# Minibinder edits against a DUF3846 domain-containing protein

The target was a DUF3846 domain-containing protein from Oscillospiraceae.

Target sequence: MSQWKITKLVLSLRRENKRPGETASIHQTYKEAEITPALLEDMRSLLLQGKITRVEIDNETEYIGMSIFIEGQKSQIGIVDEMNEVVYYYSNGSQSQKPVDIGSSTFEEWMICNQPETMLSILSKFIESGERLDTVLWESEEV

Starting binder sequence: MSRRERIKRRIKLKVKMHLRASAKKKYEDVQDFFEKNEEYVERLFEDLSPEDAEEYKEELKKEF

Predicted starting complex, target first:
């Protein structure tokens, strides 16, 4: 019986007191054995503190992954389904194509999640089951 | 499918997701994206050997 679990996690943390020549973020990569409940709780705490700028999660057995870009109250959330060659994007329903910056990245406004609690719910659902949270809108694109 | 090919397919989909999400075609092409996002790209390709990573970057530049 197959069980859902994430097998790779990358956390990008905002650098404190950035010096000239330093990158904006520090990246930490965790393999399956390192992804423990304690790590996930630490990640949630860092997200609540606004210290994480990006989360990358993969299940390398089911070939599904999630990417979240984060700055302040804003985030952009995407899910890649490798087997079906489909990408899913969180949608706020606005259909606006106005550019919105998150860190050094720029996204279309319709993709922006403006509620951190919603972003955290999406993340938790994906970590637990690999499923998209079904109380929000998603747009899909076949690759 | 081999582990190497799975990693490459994941990279391609993530590149496409980022480029698709980019408003107003902020990047002219894949090369421009790679040049402007070096840290992210380094992490994206970290599971490939340096030789495989460079080869696949060239393939992606031609595909998009």
């Amino acid at each position: 019986m197959s069980q859902w679990k994430i097998t790779k996690l990358v956390l990008s943390l905002r650098r404190e007191n950035k010096r000239p020549g330093e990158t904006a973020s520090i990246h930490q990569t965790y393999k399956e054995a390192e992804i423990t409940p304690a790590l996930l709780e630490d990640m949630r705490s860092l997200l609540l503190q606004g210290k994480i700028t990006r989360v990358e999660i993969d299940n390398e057995t089911e070939y599904i992954g999630m990417s979240i870009f984060i700055e302040g109250q804003k985030s952009q959330i995407g899910i890649v389904d490798e087997m079906n060659e489909v990408v899913y994007y969180y949608s706020n329903g606005s259909q606006s194509q106005k550019p919105v910056d998150i860190g050094s990245s720029t996204f279309e406004e319709w993709m922006i999640c403006n509620q951190p609690e919603t972003m955290l719910s999406i993340l938790s659902k994906f970590i637990e089951s690999g499923e998209r949270l079904d109380t929000v809108l998603w747009e899909s694109e076949e690759v | 499918m081999s582990r190497r090919e799975r990693i490459k397919r994941r990279i391609k989909l993530k590149v496409k997701m980022h480029l698709r999400a980019s408003a107003k075609k902020k990047y002219e092409d894949v090369q421009d994206f790679f040049e402007k996002n070096e840290e992210y790209v380094e992490r994206l390709f970290e599971d490939l050997s340096p030789e495989d990573a460079e080869e696949y970057k060239e393939e992606l530049k031609k595909e998009f």

All structures and binding effects described here were computed, not measured in a laboratory.

## 1. R6M, R20A, Y40M and E46I

This mutant was predicted to be a weaker binder than the starting design, which remained the current lead. The edits removed two arginines from helix 1, a tyrosine from helix 2 and a loop glutamate. Neither design could be placed reliably on the target, so contacts offered no explanation.

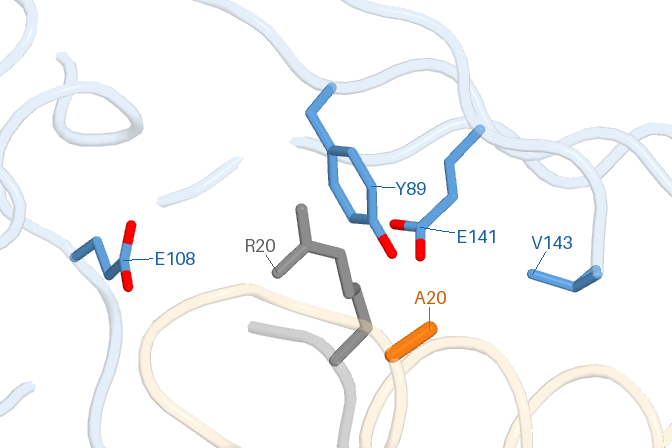
R20A near target Tyr89, Glu108, Glu141 and Val143, with the old side chain gray, the new one orange and target residues blue. In every panel, a dashed line is a polar contact in that particular model; the text counts only contacts that most of the models share.

## 2. R6Q and R10K

For R6Q with R10K, the predicted outcome was a loss of affinity, and both were dropped. These helix 1 edits removed one positive charge and kept another on a smaller group. The binding mode stayed uncertain, leaving the cause unknown.

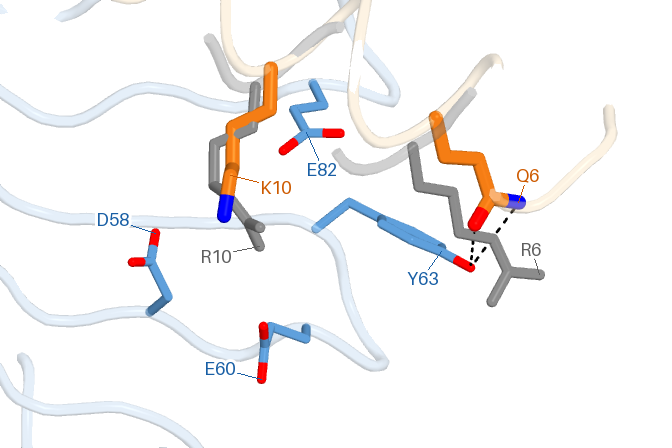
R10K and R6Q near target Asp58, Glu60, Tyr63 and Glu82.

## 3. R9K and E46S

R9K with E46S was modelled as roughly affinity-neutral and was not kept. The helix 1 edit preserved a positive charge, while the loop edit removed a negative one. Neither gave the binder a well-defined position.

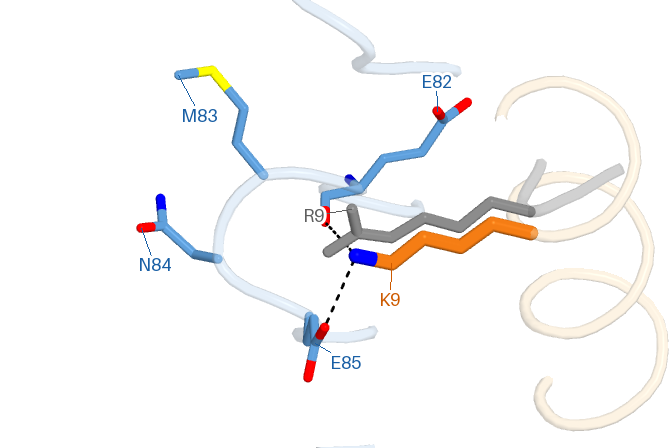
R9K near target Glu82, Met83, Asn84 and Glu85.

## 4. A23V

A23V made little difference to predicted binding, and the current lead stood. It enlarged a small nonpolar loop residue, but no dependable interface emerged.

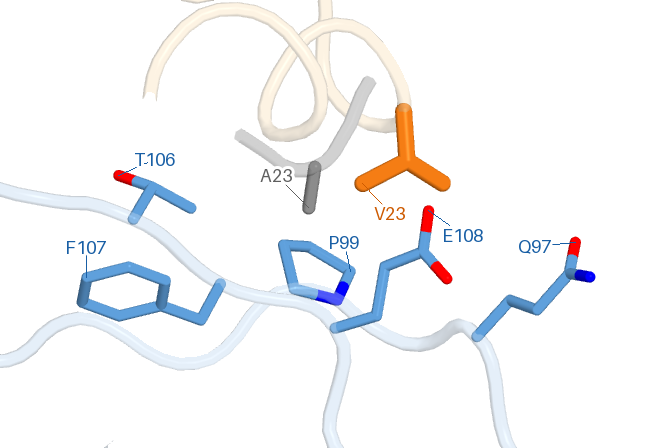
A23V near target Pro99, Thr106, Phe107 and Glu108.

## 5. R43V

The R43V mutant was predicted to bind more strongly and became the current lead. The binder now had a credible placement, with Val43 in helix 2 resting against target Val10 and His27. A compact nonpolar side chain probably suited this strand surface better than a long, charged arginine.

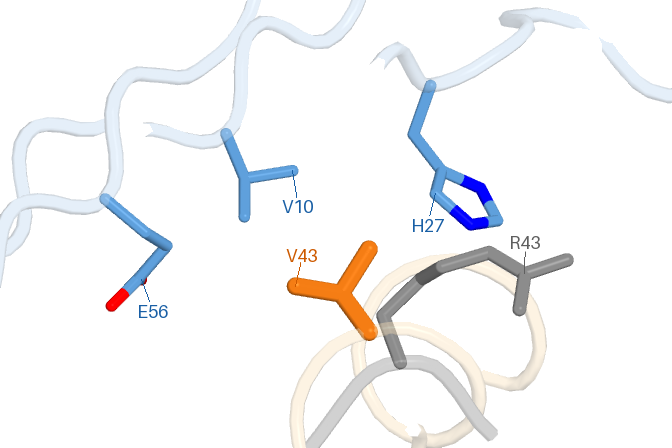
R43V near target Val10, His27 and Glu56.

## 6. D47Y

For D47Y, the prediction was lower affinity, so Asp47 stayed. This binder loop residue had formed salt bridges with target Lys8 and Lys31, despite lying near the like-charged Glu60. Tyrosine only leaned against Lys8. Losing the charge pairs apparently outweighed both that packing and a new salt bridge from binder Arg10 to target Asp58.

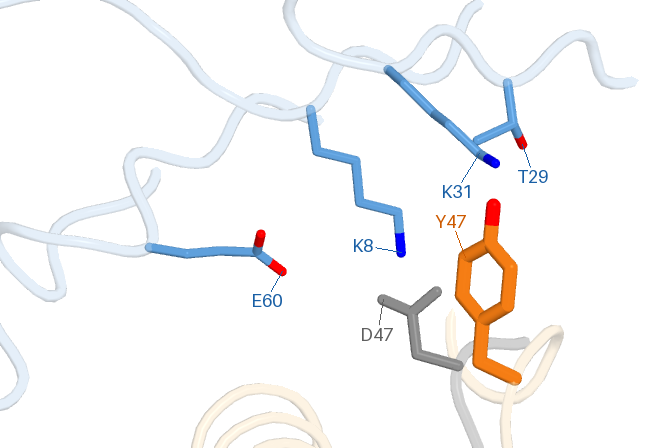
D47Y near target Lys8, Thr29, Lys31 and Glu60.

## 7. A23V and D47E

A23V with D47E came out as about affinity-neutral in the models and was set aside. Binder Ala23 had touched target Pro99 and Thr106, with a backbone hydrogen bond to the latter. Valine lost these contacts and met Gln97 and Glu108 instead. Binder Glu47 kept the salt bridge to target Lys8 but not the one to Lys31. Binder His18 also gained contact with target Phe107, so gains and losses may have balanced.

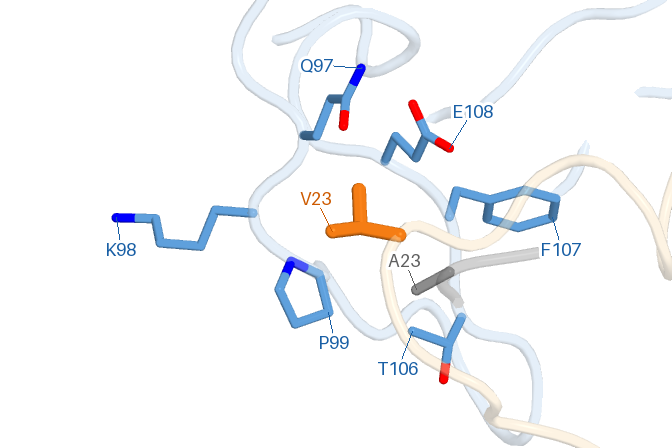
A23V near target Gln97, Pro99, Thr106 and Glu108.

## 8. R6F, K16R, H18Y and N37R

Together, these edits hurt predicted binding and were discarded. In helix 1, Arg6 had hydrogen-bonded to target Tyr63, Lys16 had bonded to the backbone of target Val143, and His18 had lain against target Phe69. Asn37 in helix 2 had only grazed the target. The mutant had no reliable placement, and no single edit could be blamed.

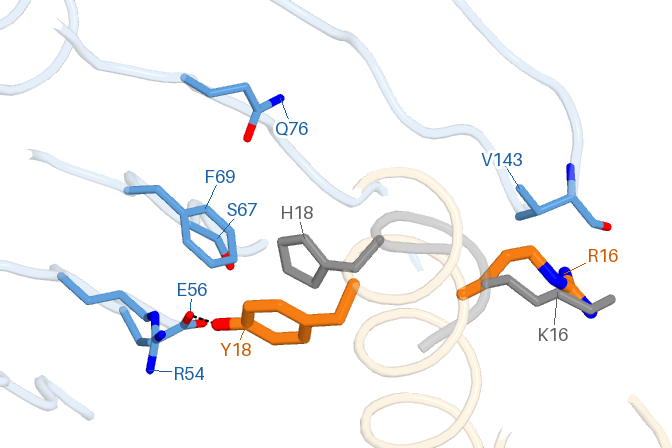
H18Y and K16R near target Arg54, Glu56, Phe69 and Val143.

## 9. R10L and Y40I

This mutant was predicted to be a far stronger binder and became the current lead. Arg10 in helix 1 had paired with target Glu60 but sat near the positive Lys8. Leucine instead nestled against target Asp58, Glu60, Tyr63 and Ile64, while binder Arg3 took over the salt bridge. In helix 2, Ile40 kept the tyrosine's contacts with target Arg54 and Phe69 but lost its hydrogen bond to Glu56. The new packing at position 10 was a plausible source of the gain, though the edits were not separated.

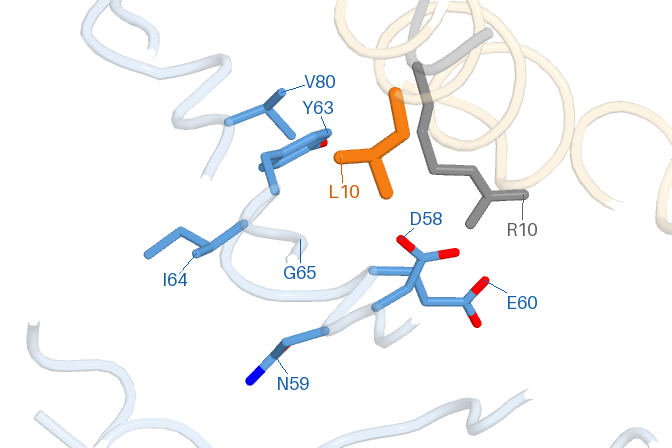
R10L near target Asp58, Glu60, Tyr63, Ile64 and Val80.

## 10. R20H and A23V

For R20H with A23V, the computed outcome was a gain of affinity, and both were carried forward. His20 in helix 1 replaced the arginine's salt bridge to target Glu141 with a hydrogen bond. Binder Val23 kept the backbone bond to target Thr106 and extended its packing from Thr106 and Phe107 to Pro99 and Glu108. A23V had brought no gain in earlier mutants, so any benefit from it probably depended on the surrounding sequence.

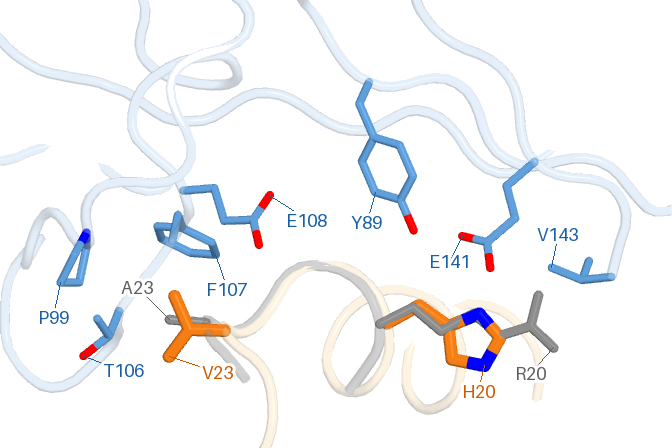
A23V and R20H near target Pro99, Thr106, Phe107, Glu108 and Glu141.

## 11. R6H, I11A, I40Y and D47E

This set was modelled as affinity-enhancing and became the current lead. Binder Arg6 had touched only target Tyr63, whereas histidine also reached Met83 and hydrogen-bonded to Glu82. Binder Arg3 and Ile7 joined it against Tyr63. Position 11 had no lasting contact before or after. The restored Tyr40 still met target Arg54 and Phe69, and Glu47 kept both lysine salt bridges. Closer packing at the start of helix 1 may have helped, but the credit could not be divided.

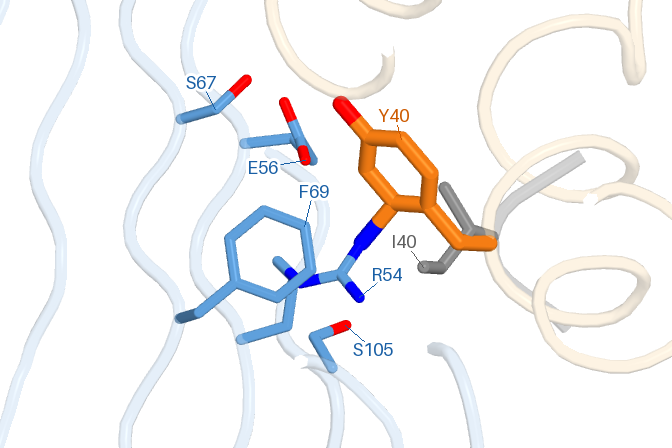
I40Y near target Arg54, Glu56, Ser67 and Phe69.

## 12. K14Y and A21W

K14Y with A21W badly hurt predicted binding and was rejected. Lys14 in helix 1 had formed salt bridges with target Glu56 and Asp58 and hydrogen bonds to the backbone of Ile57 and Met66. Binder Ala21 had fitted against target Tyr89, Phe107 and Met111. The mutant no longer had a clear binding mode. Tyrosine could not supply lysine's charge, and tryptophan may have been too bulky; either could have been responsible.

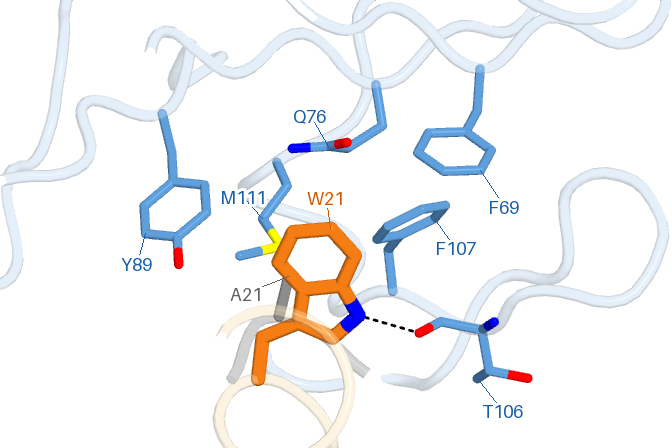
A21W near target Phe69, Tyr89, Phe107 and Met111.

## 13. R3Y, H6Q, H18R and K26F

This mutant was predicted to bind far more weakly than the current lead and was dropped. Binder Arg3 and His6 had shared target Tyr63, and Lys26 in the loop had touched target Thr106. Binder His18 had packed against target Phe69 and Phe107 and hydrogen-bonded to Ser105. With all of them changed, the placement became uncertain and the cause could not be isolated.

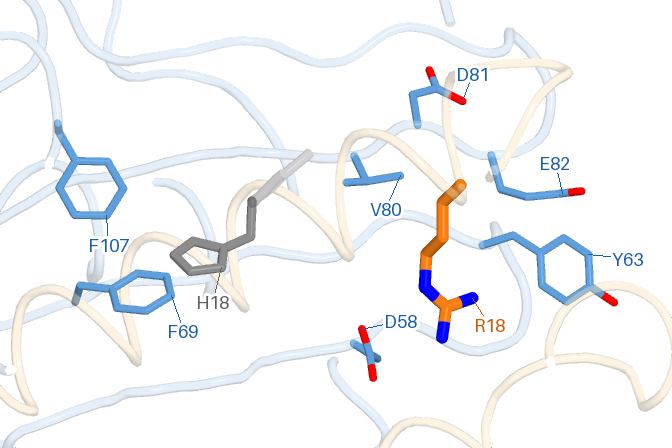
H18R, with the mutant laid onto the earlier design's pose, shown with target Tyr63, Phe69, Val80 and Phe107.

## 14. K36R and E39D

For these helix 2 edits, the prediction was essentially unchanged affinity, and neither was kept. Position 36 only brushed target Ser104 with either side chain. The shorter Asp39 retained a hydrogen bond to target His27 but lost glutamate's bonds to the backbone of Ala24 and Ser25, which appeared dispensable.

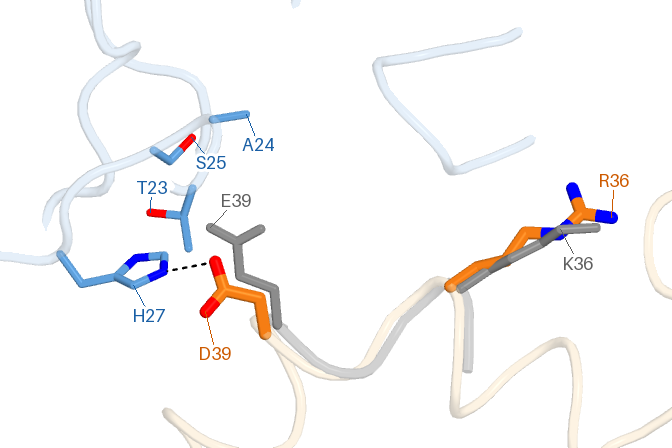
E39D and K36R near target Thr23, Ala24, Ser25 and His27.

## 15. L10A and S49T

L10A with S49T was computed to be strongly affinity-reducing, so the current lead stood. Binder Leu10 had packed against target Asp58, Tyr63, Ile64, Val80 and Glu82, whereas alanine scarcely reached Asp58 and Glu82. Binder His6 also lost its packing with target Glu82 and Met83. Loop position 49 made no persistent contact in either form, so the missing leucine was the likelier cause.

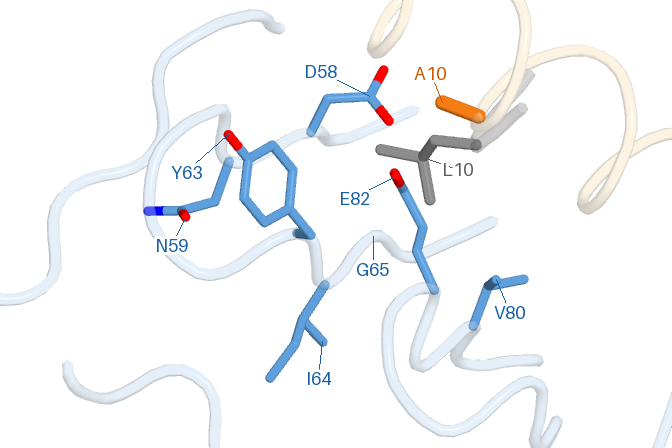
L10A near target Asp58, Tyr63, Ile64, Val80 and Glu82.

## 16. H6Q

H6Q alone greatly weakened predicted binding and was discarded. Glutamine touched and hydrogen-bonded to target Tyr63 but lost histidine's contacts with Glu82 and Met83. Nearby, binder Ile7 parted from target Tyr63, and binder Arg9 lost its salt bridge to target Glu85. The histidine ring probably helped seat this end of helix 1 by spanning Tyr63 and Glu82.

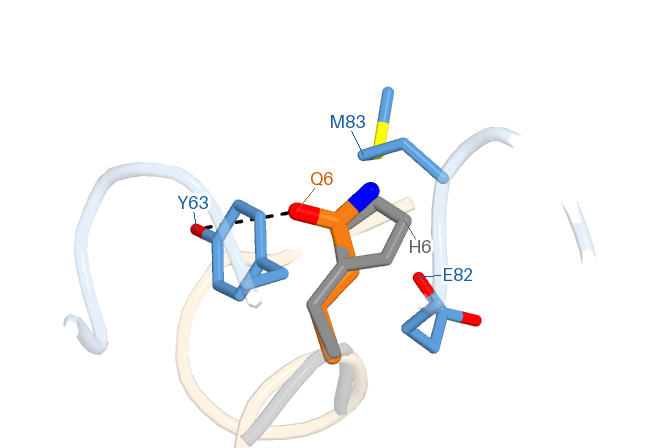
H6Q near target Tyr63, Glu82 and Met83.

## 17. E39D

The E39D mutant was predicted to bind about as well as the current lead and was not adopted. Aspartate again gave up the bonds to the backbone of target Ala24 and Ser25, while keeping contact with Thr23 and the hydrogen bond to His27. Either acidic side chain seemed adequate here.

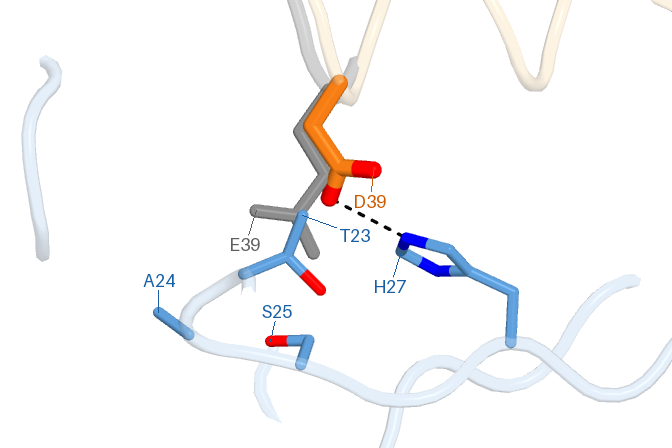
E39D near target Thr23, Ala24, Ser25 and His27.

## 18. I7L and E39D

For I7L with E39D, the predicted outcome was a large loss of affinity, and the pair was rejected. Ile7 in helix 1 had packed against target Glu60 and Tyr63, but leucine held no stable contact. Binder His6 lost its packing with target Glu82 and Met83, and binder Asp39 now bonded to target His27 through backbone. Since E39D alone was about neutral, I7L was the likely cause, perhaps because leucine branches at a different carbon and fitted less well.

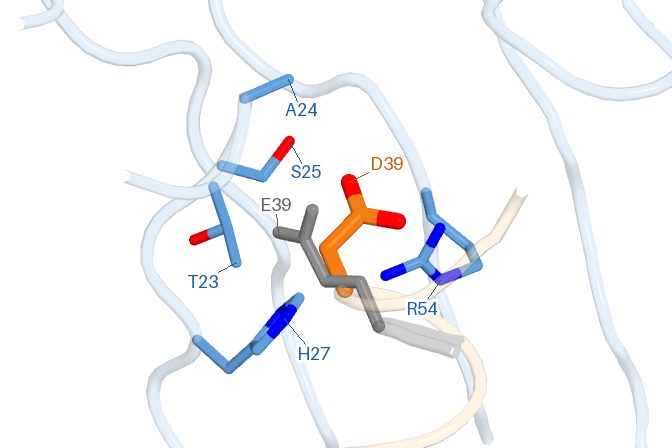
E39D near target Thr23, Ala24, Ser25, His27 and Arg54.

## What the predictions favored

The best design was mutant 11, which differed from the start by R6H, R10L, I11A, R20H, A23V, R43V and D47E. It had a well-defined modelled interface and was predicted to bind far better than the starting design.

Final binder sequence: MSRREHIKRLAKLKVKMHLHASVKKKYEDVQDFFEKNEEYVEVLFEELSPEDAEEYKEELKKEF

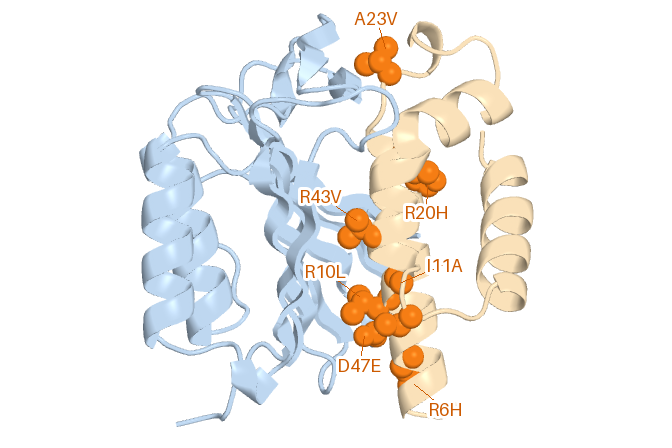
The whole final complex, with the target pale blue, the binder pale orange and side chains that differ from the start as orange spheres.

Helix 1 carried much of the interface. Around target Tyr63 and Glu82, the predictions favored a histidine ring at binder position 6, isoleucine at 7 and a substantial nonpolar side chain, leucine, at 10. Further along, they supported keeping the positive Lys14 beside target Glu56 and Asp58, His18 against target Phe69 and Phe107, and the small Ala21 against target Tyr89, although these were only changed alongside other edits. Binder Met17, never varied, covered target Val80, Val87 and Tyr89. His20 and Val23 were favored as a pair.

On helix 2 and the following loop, the models preferred a compact valine at 43, against target Val10 and His27, and an acid at 47, facing target Lys8 and Lys31. Position 39 accepted either acid, and position 40 accommodated tyrosine or isoleucine.

The predictions argued against glutamine at 6, arginine at 43 and tyrosine at 47. Less directly, they also argued against leucine at 7, alanine at 10 and large aromatics at 14 and 21 together.